Shaping a minibinder for a Clostridium phosphate acyltransferase

A lone tryptophan sits on the first helix of the target, a phosphate acyltransferase from Clostridium or possibly one domain of it. It borders the site where a 63-residue minibinder is modelled to rest. Every structure and binding change here is calculated by a model, and none is measured.

The target sequence is MDLMKSLWEKAKSDKKKIVLAEGEEERNIEGCSKILKNELAHMILIGNKEKINETAKKLNVSIDRAEIIDPQTSEKVSTNTKEFYELRKHKGVTMEKAEQIVKDPIYFATMMVKMKDADGLVSG

The starting binder, which serves as the first lead, is DDEQKEAKKLAKKLAKSYSKYFGGEMEIEEVEIKNGIVRLVFRSKDGFTIEINLPYPVAEILA

The two are predicted to dock like this:
């Protein structure tokens, strides 16, 4: 088995949970579809569900097996906020400010990894 | 050896991407490939760390 085929089989056999911070971006939606089609990971897209689904339809790709999390309304906002506050309160961050910060998609994804809700993230 | 070299290139791209949310202060601390997983540890100036584990093929598709 060549090296690349071996790496793909390892990914399929022990799927990691990967969050895409900019889940509304076309490149990320295309990559997500390819990863799902090849069963290389469990995928989480951060963003507005309607926008993400509209973009996937426009691109004619499937993301049906991806989890979509809206950072503005997710149930994870409260737990991410509390932990971010504890990590950053020494810098003067208030609980109210922490909530605003973690609703940013990049910070939301980062906190998901920090909290072990995901194994890895990609932003950009 | 070639895998380690490619992982370091990926780590540099991801570190640049992550710097936006900590004011350009995230530094790559560890880069490791083990059992097909690219393991990256980033540290901010004030000591915040994040560990990221990406299957190599996933990292390649998304990078």
């Amino acid at each position: 088995m060549d090296l690349m085929k071996s790496l793909w089989e390892k990914a399929k056999s022990d799927k990691k949970k990967i969050v895409l911070a900019e889940g509304e971006e076309e490149r990320n939606i295309e990559g997500c579809s390819k990863i799902l089609k090849n069963e290389l990971a469990h995928m989480i897209l951060i963003g507005n569900k309607e926008k993400i689904n509209e973009t996937a339809k426009k691109l004619n790709v499937s993301i049906d097996r991806a989890e979509i999390i809206d950072p503005q309304t997710s149930e994870k906002v409260s737990t991410n906020t509390k932990e971010f506050y504890e990590l950053r309160k020494h810098k003067g961050v208030t609980m109210e400010k922490a909530e605003q910060i973690v609703k940013d998609p990049i910070y939301f994804a980062t906190m998901m990894v920090k909290m072990k809700d995901a194994d890895g993230l990609v932003s950009g | 050896d070639d895998e380690q070299k490619e992982a370091k290139k990926l780590a540099k791209k991801l570190a640049k991407s992550y710097s936006k949310y900590f004011g350009g202060e995230m530094e790559i601390e560890e880069v490791e490939i083990k059992n097909g997983i690219v393991r990256l540890v980033f540290r901010s100036k004030d000591g915040f760390t994040i560990e990221i584990n990406l299957p190599y093929p996933v990292a390649e598709i998304l990078a």

What happens with Glu3 to Asp in the binder's first helix and Val58 to Ala in its second? Computed binding holds about level, so the starting design stays. Asp3 only grazes the target's Leu3. Ala58 keeps the target's Ile35 but loses Ile18 and Leu40, though the binder's Pro57 picks up Leu40 and may compensate.

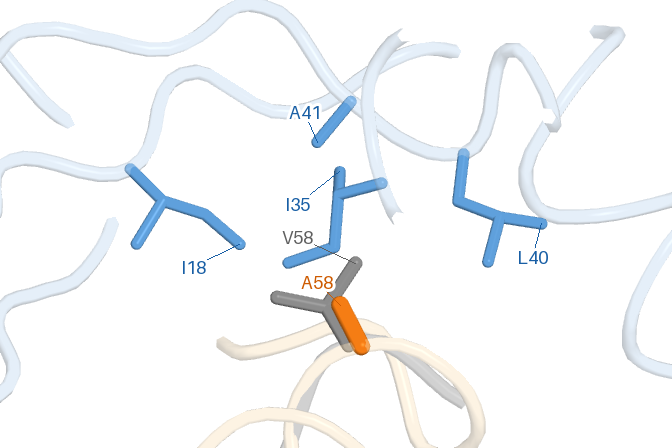
Val58 to Ala near the target's Ile18, Ile35 and Leu40, with the old side chain gray, the new one orange and target residues blue. Throughout, dashed lines are the polar contacts of just the one model drawn; the text counts only contacts that most of the models share.

How do Ile50 to Leu and Pro55 to Arg fare in the third strand? Computed binding goes down, and both are dropped. Leu50 keeps the target's Thr110 and Val113 and adds Lys114. Arg55 leaves the target's Lys16 and Ile18 for Lys10, Ala11 and a salt bridge with Asp14. Either swap could be responsible.

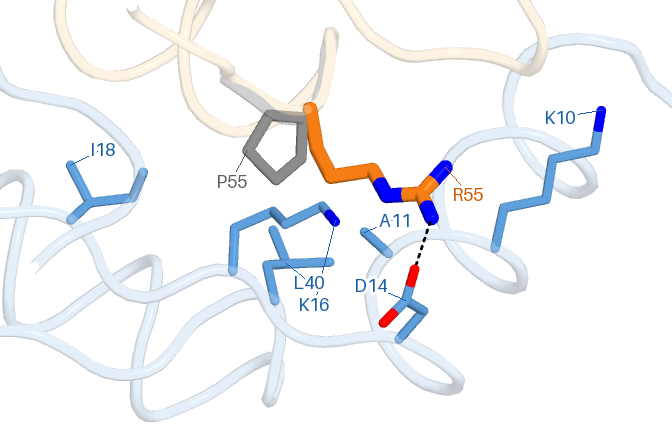
Pro55 to Arg amid the target's Lys10, Ala11, Asp14, Lys16 and Ile18.

What about Leu54 to Glu in that strand, with Val58 to Pro? Computed binding goes down sharply, and the mutant is discarded. The model cannot place it reliably. Leu54 normally rests on the target's Ile18, Gly120 and Val122, a greasy setting for a charge, and proline may distort the second helix.

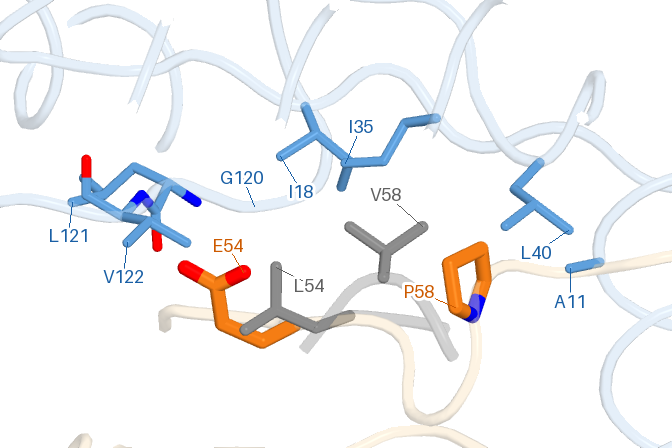
Leu54 to Glu and Val58 to Pro, overlaid on the earlier pose near the target's Ile18, Ile35 and Val122.

What follows from Ser17 to Asn and Tyr18 to Ile in the first helix? Computed binding goes up, making this mutant the current lead. Position 17 loses its hydrogen bond to the target's Ser123. Position 18 loses one to the backbone of the target's Leu121 and now only brushes that residue. These losses do not explain the gain.

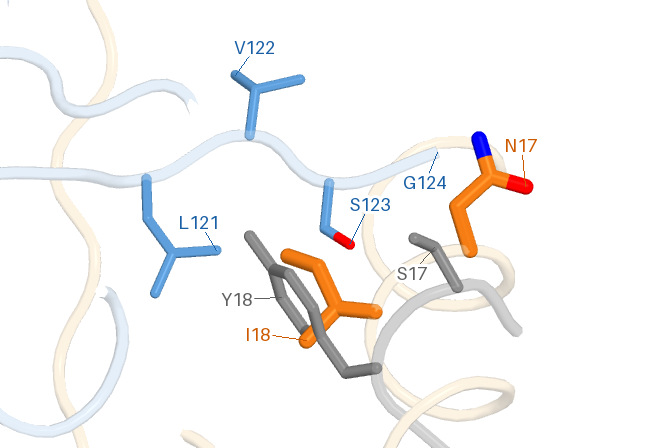
Ser17 to Asn and Tyr18 to Ile beside the target's Leu121 through Gly124.

How does Pro55 to Gln do alone? Computed binding goes down, so proline stays. Gln55 touches the target's Ala11 and Lys16 and hydrogen-bonds to the Leu40 backbone, but leaves Ile18. As with arginine, a flexible polar chain seems a poor substitute for the rigid ring just before the second helix.

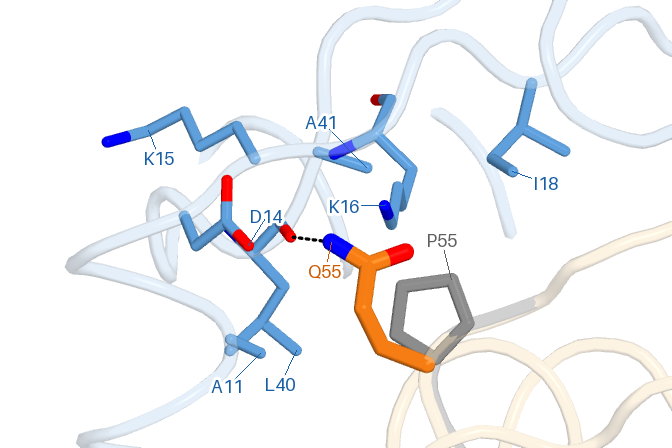
Pro55 to Gln among the target's Ala11, Lys16, Ile18 and Leu40.

And Tyr21 to Ser, in the first helix? Computed binding goes up, and this becomes the current lead. Tyrosine lies against the target's Ile106, Ser123 and Gly124, whereas serine hydrogen-bonds to Ser123. The binder's Phe22 now reaches Ile106 and its Asn17 reaches Gly124, suggesting that a small side chain lets the helix settle.

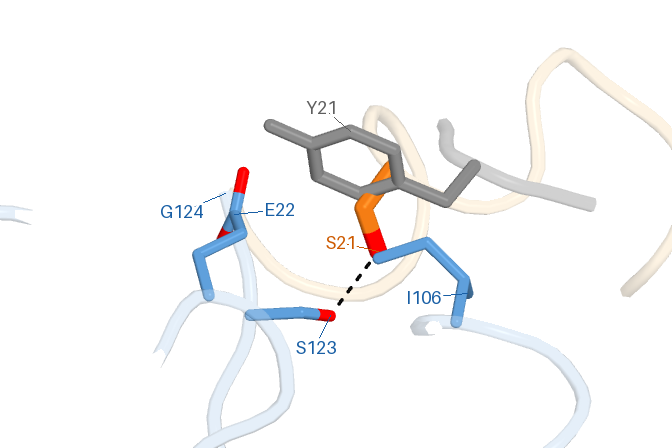
Tyr21 to Ser beside the target's Ile106, Ser123 and Gly124.

What if Ser21 to Tyr is paired with Phe48 to Trp in the third strand? Computed binding goes down, and neither is kept. The hydrogen bond to the target's Ser123 disappears, along with the contacts just gained by the binder's Asn17 and Phe22. Trp48 trades the target's Arg88 for Leu87, but tyrosine's return could account for the drop by itself.

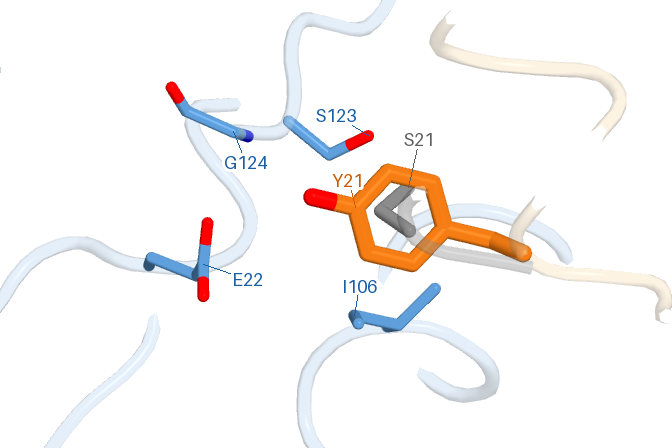
Ser21 to Tyr near the target's Ile106, Ser123 and Gly124.

Where do Asn17 to Glu and, in the second helix, Pro57 to Asp take the design? Computed binding goes down steeply, and the current lead stands. No dependable pose emerges. Asp57 would put a charge against the target's nonpolar Leu7 and Trp8, and Glu17 another near Gly124, so either may be at fault.

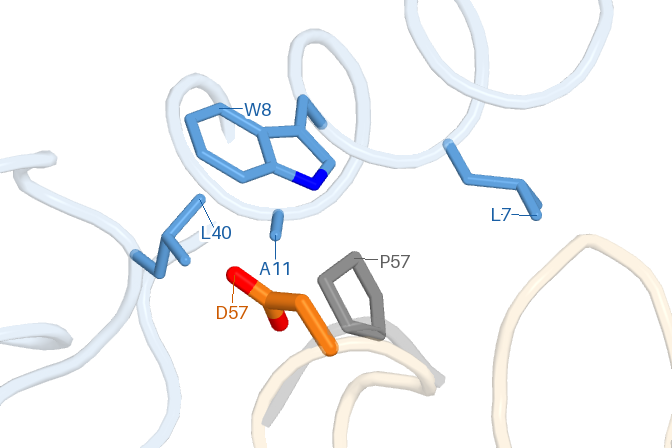
Pro57 to Asp, overlaid on the earlier pose beside the target's Leu7 and Trp8.

What does Ile50 to Asn do? Computed binding goes down, so isoleucine remains. Isoleucine rests on the target's Thr110, while asparagine touches Val113 and Lys114 and hydrogen-bonds to the backbones of Thr110 and Lys114. Those bonds may not repay the cost of stripping water from an amide.

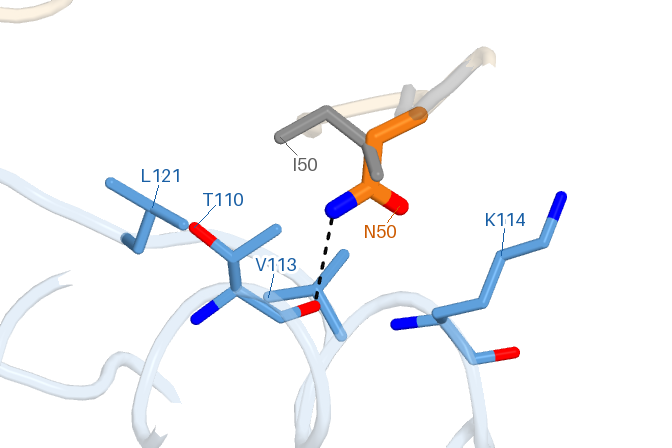
Ile50 to Asn against the target's Thr110, Val113 and Lys114.

How about Glu3 to Asp on its own? Computed binding barely moves, and the swap is left behind. Both acids touch the target's Leu3, so chain length appears to matter little here.

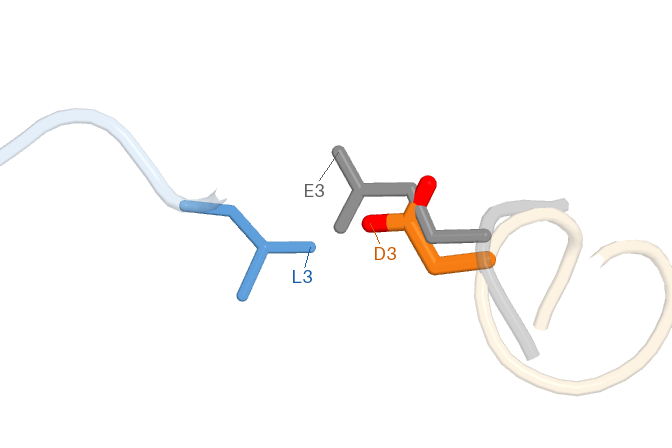
Glu3 to Asp next to the target's Leu3.

What comes of Ala63 to Glu at the binder's tail? Computed binding is about the same, and alanine stays. Its backbone hydrogen bond to the target's Arg27 gives way to a glancing touch, with no salt bridge despite the opposite charges.

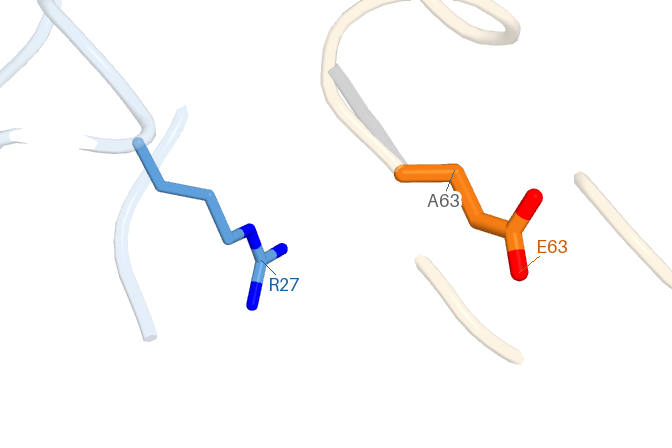
Ala63 to Glu next to the target's Arg27.

And Glu3 to Asn with Leu62 to Thr, in the second helix? Computed binding stays roughly level, and neither is adopted. Asn3 still meets the target's Leu3. Thr62 keeps the target's Val122 but gives up Leu20, Gly31, Ile35 and a backbone bond to Arg27. Gains elsewhere, such as the binder's Pro57 on the target's Leu40, may offset this.

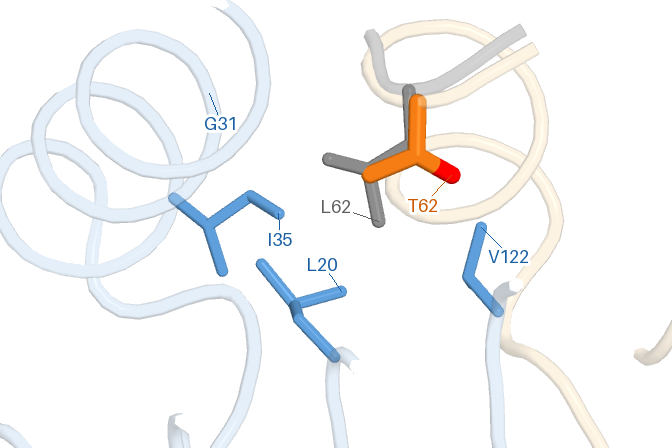
Leu62 to Thr facing the target's Leu20, Gly31, Ile35 and Val122.

What about Ile37 to Thr in the second strand and Ile52 to Val in the third? Computed binding hardly changes, leaving the current lead in place. Position 37 loses only a faint touch on the target's Lys16, and valine covers the target's Gly120 and Leu121 as isoleucine does.

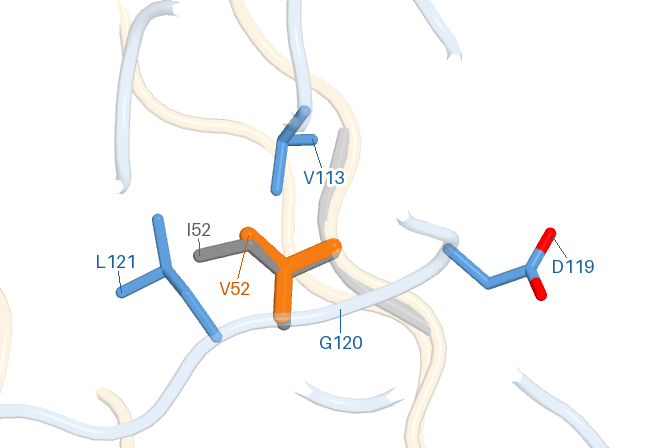
Ile52 to Val over the target's Gly120 and Leu121.

How do Asn17 to Gln and Pro57 to Ala compare? Computed binding is essentially unchanged, so both are set aside. Gln17 adds hydrogen bonds to the backbones of the target's Ser123 and Gly124, while Ala57 keeps Trp8 but loses Leu7. The effects may cancel, or both may be small.

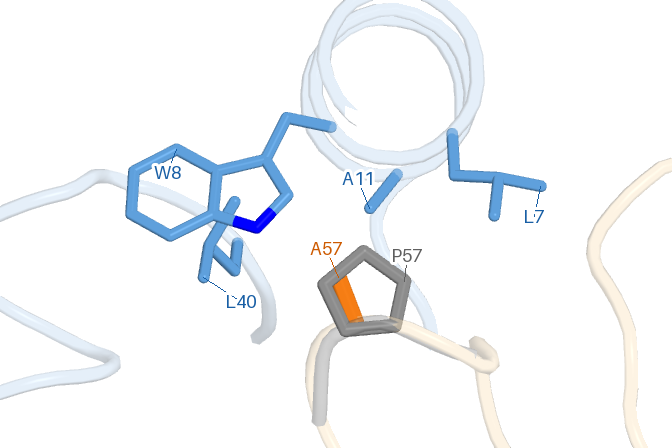
Pro57 to Ala beside the target's Leu7 and Trp8.

What happens with Thr49 to Glu and Ile50 to Val, neighbors in the third strand? Computed binding goes up, and the mutant takes over as the current lead. Glu49 preserves a backbone hydrogen bond to the target's Lys114. Val50 extends from the target's Thr110 to Val113 and Lys114, perhaps seating the strand better, though neither swap can be credited alone.

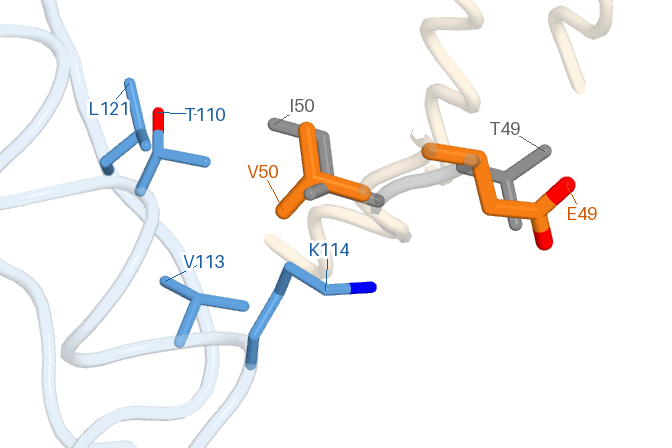
Thr49 to Glu and Ile50 to Val near the target's Thr110, Val113 and Lys114.

How does the binder respond to Ile18 to Arg? Computed binding goes down a long way, so isoleucine is retained. Arginine leaves the target's Leu121 and hydrogen-bonds to Asn28, but lands close to the positive Arg27. Repulsion is a likely cause, and the binder's Ser21 also loses its hold on the target's Ile106 and Gly124.

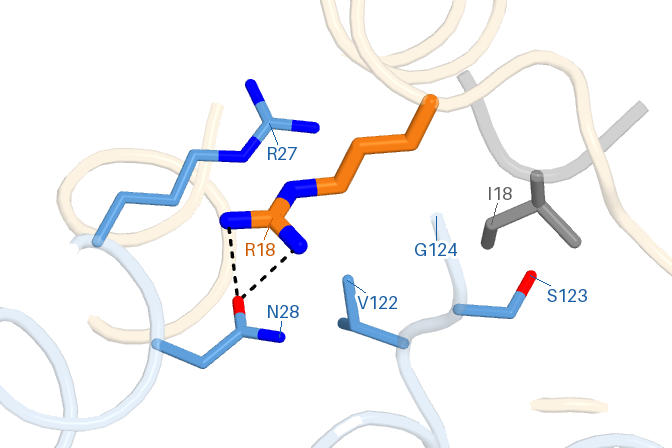
Ile18 to Arg near the target's Arg27 and Asn28, with the old binder overlaid on the new pose.

What do Pro57 to Gly and Ile61 to Leu do to the second helix? Computed binding goes down, and the pair is dropped. Gly57 loses the target's Leu7 and only skims Trp8. Leu61 keeps the target's Lys34 and Ile35 but exchanges Gly31 for Trp8. Glycine's flexibility and missing side chain are plausible causes, though leucine may contribute.

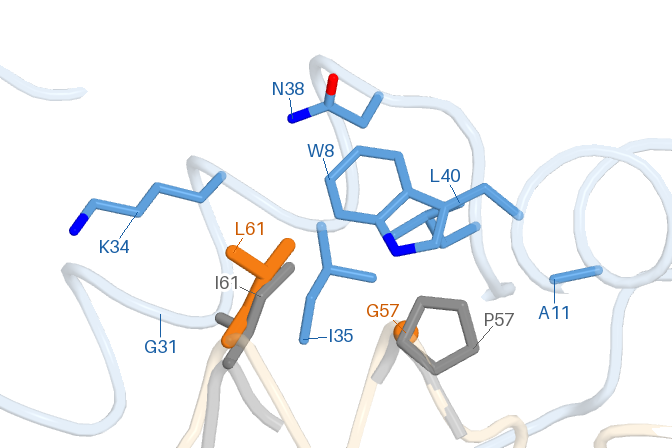
Pro57 to Gly and Ile61 to Leu near the target's Trp8, Gly31, Lys34 and Ile35.

And Ser21 to Leu with Ile33 to Val, in the first strand? Computed binding goes down heavily, and the current lead holds. Leu21 touches the target's Ile106 and Ser123 but cannot make serine's hydrogen bonds to Ser123 and Gly124. Position 33 has no lasting target contact in either form, which points toward position 21 without proving it.

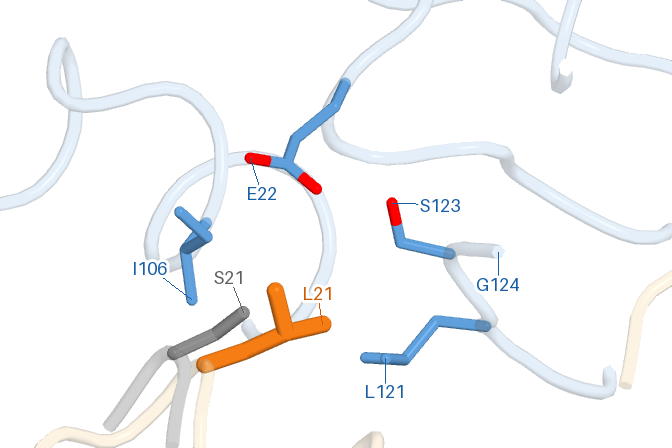
Ser21 to Leu among the target's Ile106, Ser123 and Gly124.

The best design overall carries Ser17 to Asn, Tyr18 to Ile, Tyr21 to Ser, Thr49 to Glu and Ile50 to Val. Its computed binding is far above that of the start, and its interface is predicted with confidence.

Its sequence is DDEQKEAKKLAKKLAKNISKSFGGEMEIEEVEIKNGIVRLVFRSKDGFEVEINLPYPVAEILA

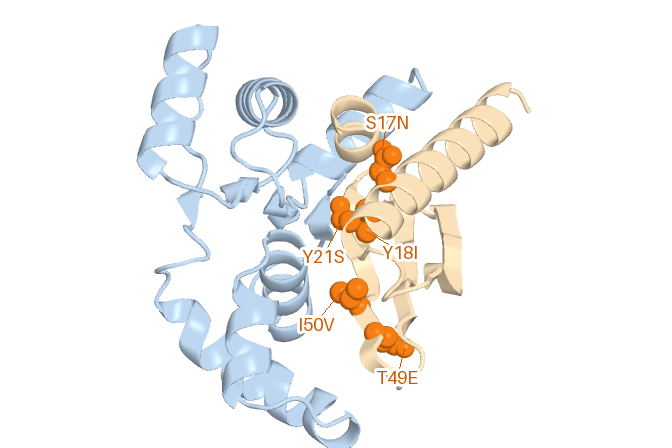
The final complex, with the target pale blue, the binder pale orange and side chains that differ from the start as orange spheres.

The predictions favor a largely nonpolar third strand held by backbone hydrogen bonds to the target's Lys114 and Asp119. Along it, the binder's Phe48 nestles among the target's Phe84, Leu87 and Met111, Val50 sits on Thr110 and Val113, Leu54 covers Ile18 and Val122, and Pro55 meets Lys16 and Ile18. In the second helix, proline or alanine suits position 57 against the target's Trp8, while aliphatic residues at 58, 61 and 62 surround the target's Ile35, with some tolerance for trimming at 58 and 62. In the first helix, the model prefers a small hydrogen-bonding serine at 21 and an uncharged isoleucine at 18.

The predictions argue against bulk at binder position 21, arginine at 18, asparagine at 50 and long polar chains at 55. Acids at 17, 54 or 57, glycine at 57 and proline at 58 are also suspect, though each appears only alongside another swap. An added hydrogen bond or salt bridge does not by itself promise better computed binding.